Nanobody design against a Maricaulis STAS/SEC14 domain-containing protein

Target sequence: MTASYSMEGFSLTLNDGVIELYTDGDLGQGSEQAHARAFATLASRLDSRLILNDVRSAVFSLSPFEWEERMRFIARELKSYQTAYVVRPDQVKGVEKFVEAHERLGDTAAWFTSKAAARAWLKG

Starting nanobody sequence: DVQLVESGGGLVQPGGSLRLSCAASGDISRINFRGWYRQAPGKQRELVATINNDGFILYADSVKGRFTISRDNAKNTVYLQMNSLRPEDTAVYYCNALRITSGGDGLDYWGQGTLVTVSS

Modelled complex:
């Protein structure tokens, strides 16, 4: 089942050469694929390939099968970007799967528990 | 269809100000973002500022603190106030409307462009 998707209310900021994405809500809902494509659409308008994706306000409620599908889709939509995920400790296991998906496409990705560490890694 | 009409460009000295306007008509109910791009000679078109229906605003780093985007929903008009203008702001400025489809793809509508020249 495919849920409809709205662009209202999502947040993207370009801050000192880093595209900062803030993701909230339940990532197990069907609309996150359209949200990811919309983020990629807007990010392509900016002169940066560095993404900080702060998911600390998000909830991960995906089945194992849904994880595989979503990991591949998200990694493809953000191909050719360097992505740092900012996470809560309880999110590490799920986000590691996303990092692996980026790496399988030849992209660089990592996760961090602080925004400052993530920014230092993207800038360094 | 969406039609965009820009106004307000011109010649100005460094340090000066200009206000661009973009009136929209047609089927604007599906537009997610309204904004401004610019293209200097020999360069790619770049985002300057954009605003969504909820008032979320995004600026290019090069214009933050100098440019302000705003909208008047009653007039279906978006404005760009450009202060502290510099020679590197010289470009053709294009009004843009962006629809993000239900699948997340972007559909752009463009105005004809208005020239801003910053020169002493």

The site combines a helical face of the target, carrying R37, A38, T41, L42 and R45, with nearby N-terminal strands. The starting binder's CDR3 lies along the helix, where D105 and D108 form salt bridges with target R37 and R45, and L98 and I100 supply nonpolar packing. Binder F33 in CDR1 rests on target M7 and L42, while F56 and L58 in CDR2 cover the stretch from target S11 to T13.

Every structure and outcome here comes from computation, and no affinity has been measured. Numbering runs sequentially along each chain, without an antibody numbering scheme. Mutations are always in the binder, and each candidate is compared with the parent sequence, the best design up to that point.

1. F33G, L98P, I100V and G103N together leave the nanobody a weaker predicted binder. In the parent, F33 covers target M7 and L42, L98 lies against R45, I100 meets Y5, A38 and T41, and the G103 backbone hydrogen-bonds to R37. The candidate has no reliable placement on the target. Stripping nonpolar surface from several contacts is a plausible cause, though the mutations cannot be judged separately.

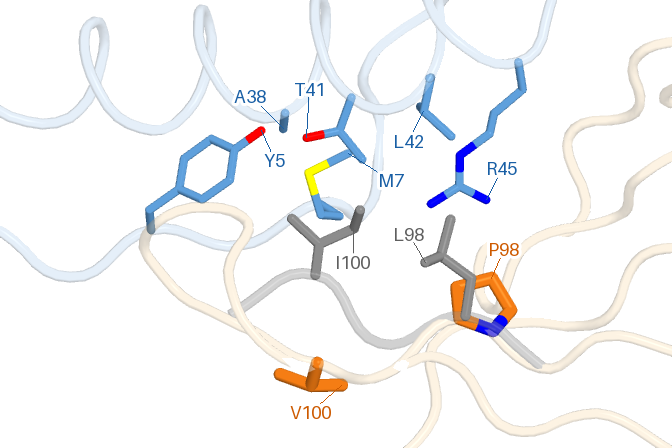
L98P and I100V on the parent's pose near target Y5, A38, T41 and R45, with old side chains gray, new ones orange and target residues blue, as in all close-ups. Each close-up shows one of several predicted models, with close polar atoms joined by dashes; some don't hold up in repeat predictions, and the text doesn't count them.

2. The N32F, L98W, G104D, D105Y variant shows poorer predicted binding. Binder N32 has no steady contact to lose, but D105Y removes the charge paired with target R37. L98W adds bulk beside R45, and G104D adds a side chain where the backbone bonds to T41. Any of these could explain why the model finds no dependable pose.

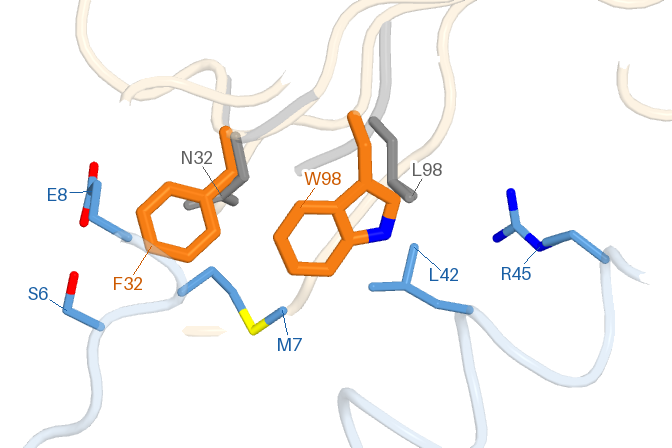
L98W and N32F overlaid on the parent's pose, near target M7, L42 and R45.

3. Variant S102M, scored against the target: essentially no change in predicted affinity. Serine and methionine both only graze target A34, so the longer side chain apparently finds nothing to bury itself against. The parent stays.

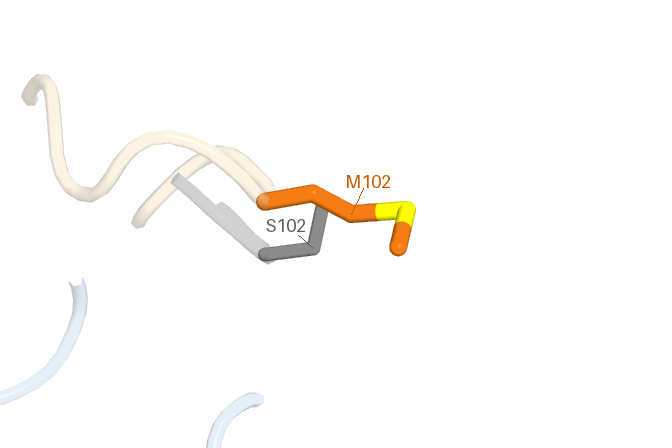
S102M, with no target residue near enough to draw.

4. L58F makes the nanobody a weaker binder in the prediction. The leucine sits against target L12, T13 and L46, whereas the phenylalanine variant cannot be placed with confidence. Both residues are hydrophobic, which suggests that the rigid ring is a poor shape for this spot in the parent's arrangement.

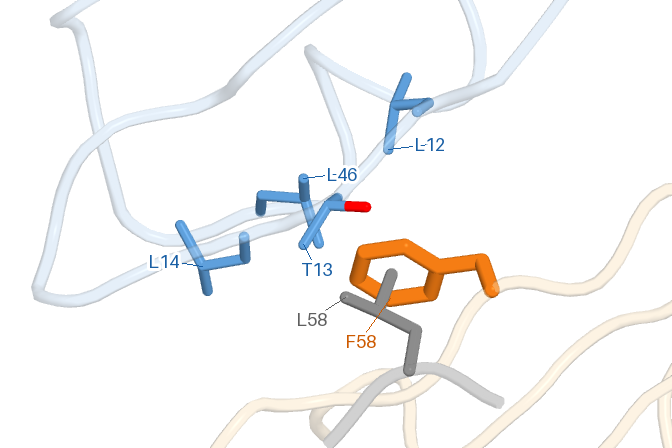
L58F beside target L12, T13, L14 and L46.

5. The F56L variant shows poorer modelled binding. The parent's ring lies on target S11 and L12, and with leucine the binding geometry becomes uncertain. Leucine may reproduce that particular contact poorly, though this does not establish that the position needs a ring.

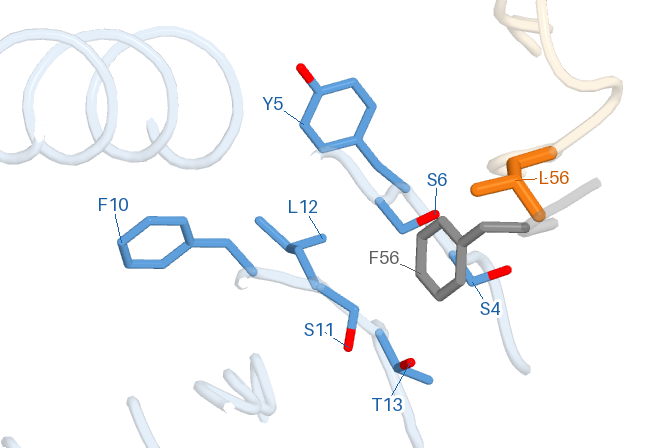
F56L near target F10, S11, L12 and T13.

6. Variant G106T, scored against the target: a loss in predicted affinity. The glycine only brushes target T41 and R45, so lost contacts hardly explain the unresolved pose. A β-branched threonine may crowd the helix or restrict a CDR3 backbone that relies on glycine's flexibility.

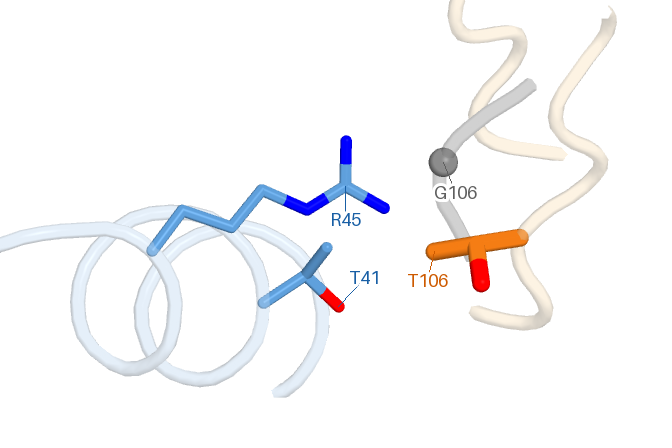
G106T beside target T41 and R45.

7. G104Y leaves a binder that is expected to be weaker. G104 hydrogen-bonds to target T41 through its backbone, and the tyrosine variant has no well-defined pose. The likely reading is that the loop runs too close to the helix here to accommodate a large ring.

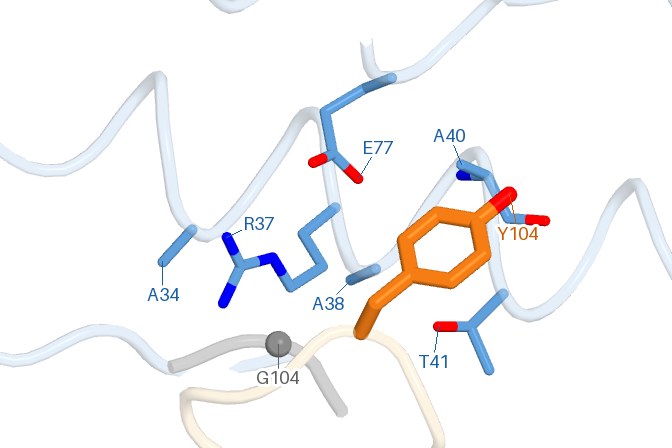
G104Y overlaid on the parent's pose, near target R37, A38 and T41.

8. The N53Y, F56I, L58F, G103N variant shows roughly unchanged predicted binding. The binder shifts, so that I56 meets target A3 and S4 in place of S11 and L12, and F58 meets T2 and L14. N103 keeps the backbone bond to R37, and Y53, like the asparagine before it, has no steady partner. Binder N52 gains a hydrogen bond to the target S4 backbone, while framework Y37 loses its bond to R45. These exchanges seem to cancel, and the parent is retained. L58F, unfavorable alone, is tolerated in this setting.

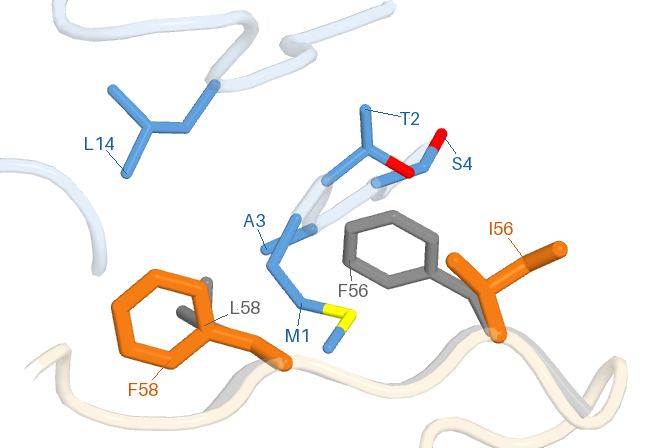
L58F and F56I near target T2, A3, S4 and L14, with the old binder laid onto the new pose.

9. Variant F56I, I100V, T101S, G104A, scored against the target: lower predicted affinity. F56I gives up the ring on target S11 and L12, I100V shortens the side chain on Y5, A38 and T41, and T101S trims a residue that just reaches Y5. G104A adds a methyl at the backbone contact with T41. No trustworthy pose emerges. Since candidate 8 tolerates F56I, the CDR3 mutations are reasonable suspects, but the backgrounds differ.

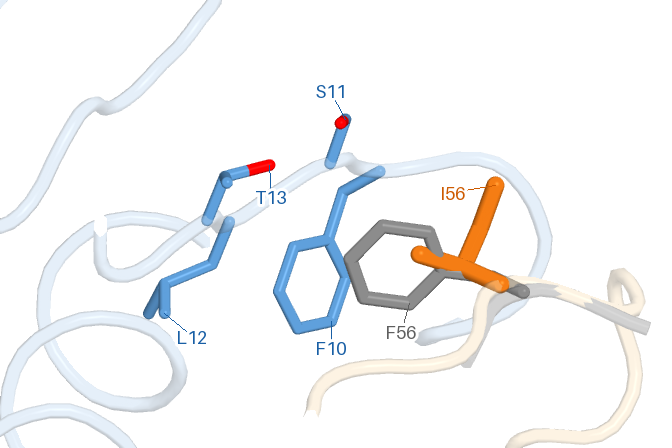
F56I overlaid on the parent's pose, near target S11, L12 and T13.

10. L98D leaves the nanobody a weaker predicted binder. An acid next to target R45 might seem attractive, yet the model cannot settle on a complex. Leucine probably packs against the arginine's aliphatic stem, which a short, charged aspartate would do poorly. Binder D108 already supplies a countercharge for R45.

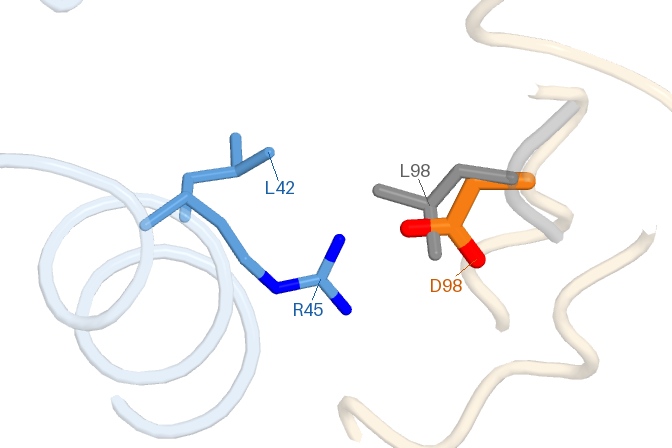
L98D overlaid on the parent's pose, beside target L42 and R45.

11. The F33N, N53K, T101E, D108E variant shows poorer computed binding, and its placement is uncertain. F33N puts a polar amide where a ring covers target M7 and L42, and D108E lengthens the acid paired with R45. The other two mutations add charges at positions with little or no contact. Lost hydrophobic packing at F33 would fit candidate 1 as well, but neither candidate isolates it.

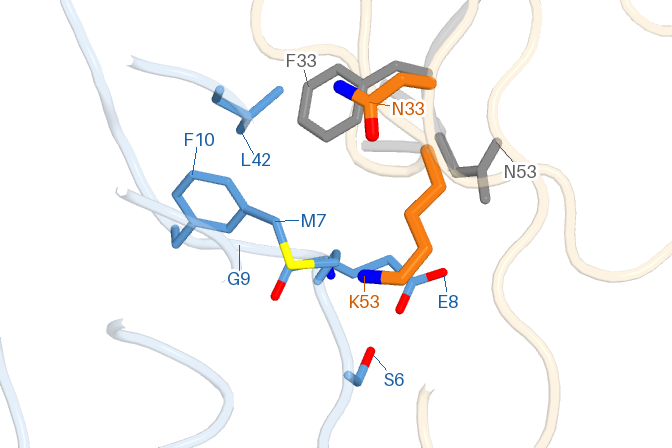
F33N and N53K overlaid on the parent's pose, near target M7, F10 and L42.

12. Variant L58A, G103D, D105W, D108Q, scored against the target: a loss in predicted affinity. Alanine offers little to target L12, T13 and L46, and the acids paired with R37 and R45 both disappear. G103D supplies a new acid where the backbone bonds to R37, but it apparently cannot compensate, and no convincing pose results.

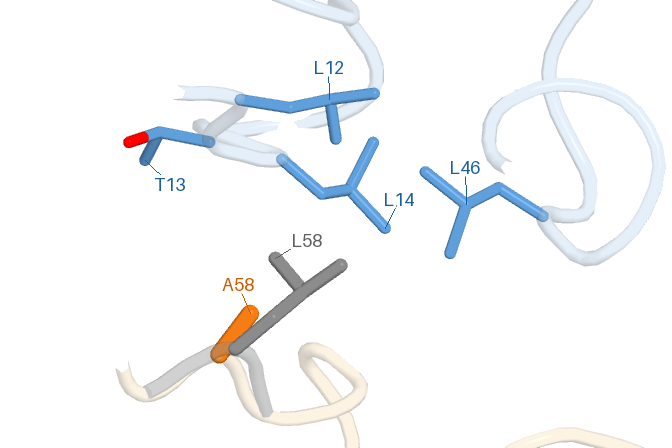
L58A overlaid on the parent's pose, near target L12, T13, L14 and L46.

13. F56G makes the nanobody a stronger predicted binder. The packing on target S11 and L12 is gone, and the glycine only skims S4, so its own contacts do not explain the gain. The binder repositions, with L58 now on target A3, L14 and L46, and F33 on Y5 and L42. Removing the side chain may give CDR2 room or flexibility that leucine in candidate 5 does not. This becomes the parent sequence.

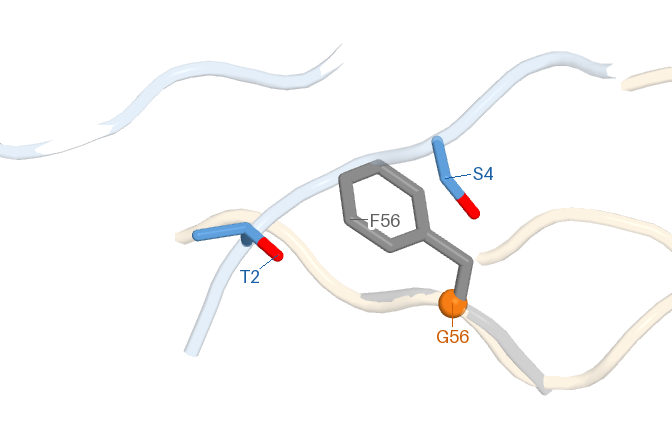
F56G near target T2 and S4, with the old binder laid onto the new pose.

14. The F33Y, I57S, L58Y, I100K variant shows much poorer predicted binding. Hydroxyl-bearing rings replace F33 on target Y5 and L42, and L58 on A3, L14 and L46. Lysine replaces I100 on A38 and T41, while serine replaces an isoleucine that lightly touches T2 and A3. The model cannot orient the candidate reliably, perhaps because polar groups are costly to bury on these largely nonpolar patches.

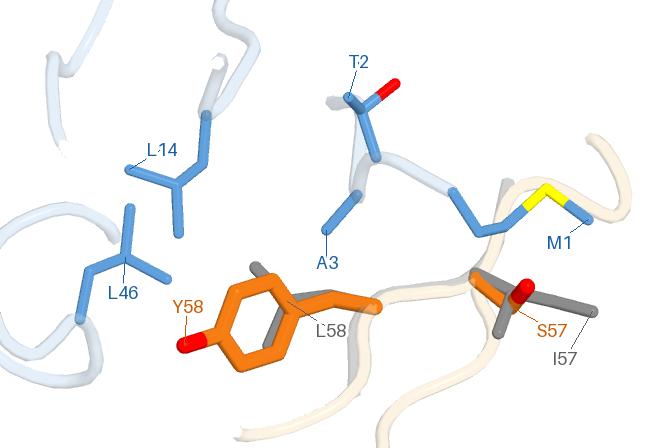
L58Y and I57S overlaid on the parent's pose, near target T2, A3, L14 and L46.

15. Variant N52G, G103Y, G104N, G106R, scored against the target: a large loss in predicted affinity. N52 has only glancing contact with target S4 and Y5. Of the CDR3 glycines, G104 makes backbone hydrogen bonds with A38 and T41, while G103 and G106 skirt the helix. The pose is again unresolved. Crowding or stiffening the loop would agree with candidates 6 and 7, and R106 may also be repelled by target R45.

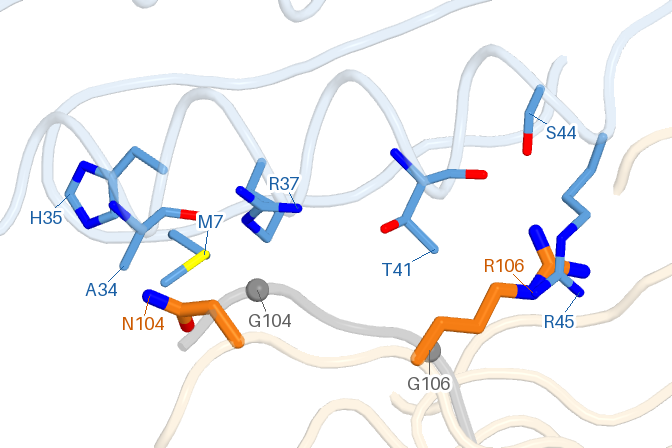
G104N and G106R overlaid on the parent's pose, near target R37, T41 and R45.

16. L58T, Y59W, L98Q and G103F together leave a far weaker predicted binder. More polar residues replace the leucines on target A3, L14 and L46 and on R45. Large rings enter at position 59, which has no steady contact, and at 103, on the edge of A34 and R37. Weakened nonpolar packing could account for the lack of a credible pose, though no single mutation can be blamed.

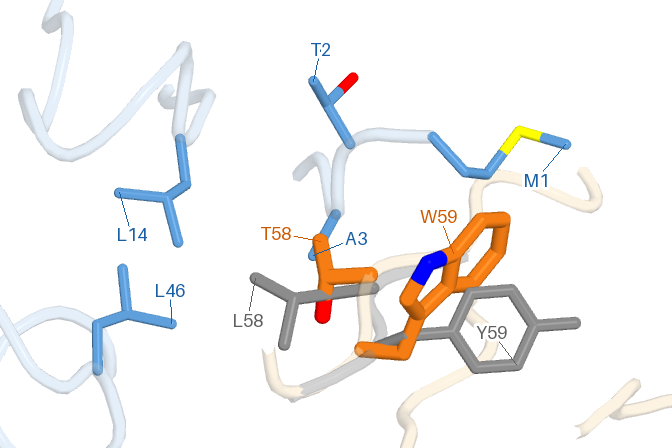
L58T and Y59W overlaid on the parent's pose, near target A3, L14 and L46.

17. The N52F, I57N, L58N, S102M variant shows much poorer modelled binding, with no dependable geometry. L58N puts an amide against target L14 and L46, N52F adds bulk near S4 and Y5, and I57N turns the slight contact with T2 and A3 polar. S102M is neutral in the earlier parent, so suspicion falls mainly on CDR2.

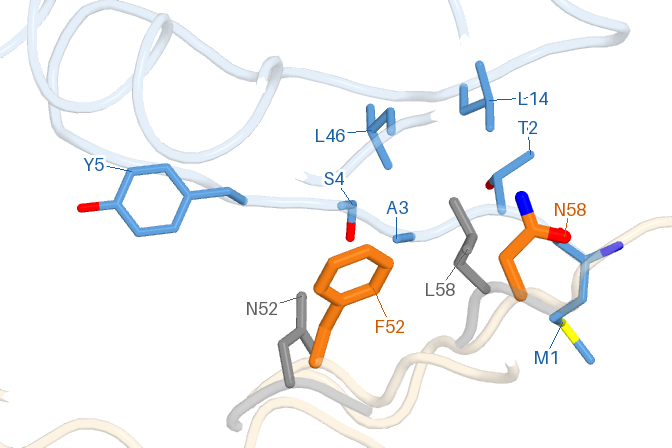
L58N and N52F overlaid on the parent's pose, near target S4, Y5, L14 and L46.

18. Variant N52G, D54E, L58M, G103S, scored against the target: a large gain in predicted affinity. The pose shifts, and M58 keeps target L14 and L46, leaves A3, and reaches G17, V18 and S48. E54 rests on T2 and A3, where aspartate has no steady contact. G52 only grazes S4, and S103 remains marginal at A34 and R37. In CDR1, N32 now hydrogen-bonds to the target S4 backbone and lies against Y5, while F33 trades Y5 for S4. Flexible methionine plausibly follows this surface better than leucine, and G52 may make room for the shift, but the gain belongs to the set. All four mutations are kept.

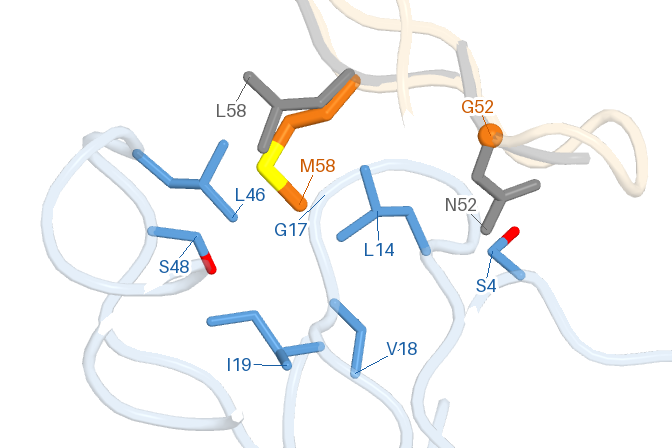
L58M and N52G near target S4, L14, V18 and L46, with the old binder laid onto the new pose.

Candidate 18 is the best design overall, carrying N52G, D54E, F56G, L58M and G103S. Its modelled interface is confident, and its predicted binding is far better than that of the starting nanobody.

Final sequence: DVQLVESGGGLVQPGGSLRLSCAASGDISRINFRGWYRQAPGKQRELVATIGNEGGIMYADSVKGRFTISRDNAKNTVYLQMNSLRPEDTAVYYCNALRITSSGDGLDYWGQGTLVTVSS

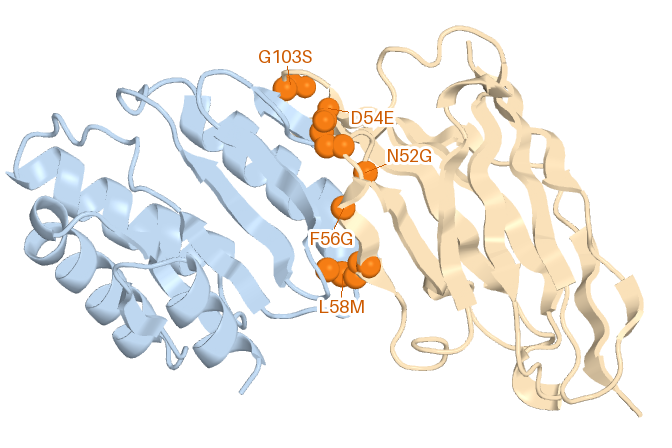
The final complex, with the target pale blue, the binder pale orange and the side chains that differ from the start as orange spheres.

Along the target's helix, the predictions favor a flexible CDR3 with nonpolar packing flanked by acids. Binder L98 lies on target T41 and R45, and I100 on Y5, A38 and T41, while D105 and D108 pair with R37 and R45. The acids and I100 change only alongside other mutations, so their individual value is inferred. Glycine is favored at 104 and 106, whereas 102 and 103 accept some substitution.

At the target's N-terminal strands and the adjoining hydrophobic patch, the predictions favor F33 on target S4, L14 and L42, and a flexible nonpolar M58 among L14, V18 and L46. Binder N32 and E54 extend the interface over target T2 to Y5, and framework K64 pairs with target D16, although it also sits near the like-charged K123. Glycine is favored at 56, even at the cost of an aromatic contact.

The predictions argue against bulk at 104 or 106, aspartate in place of L98, and combinations that put small or polar residues at 33, 58 or 100 or remove the acids facing the target's arginines.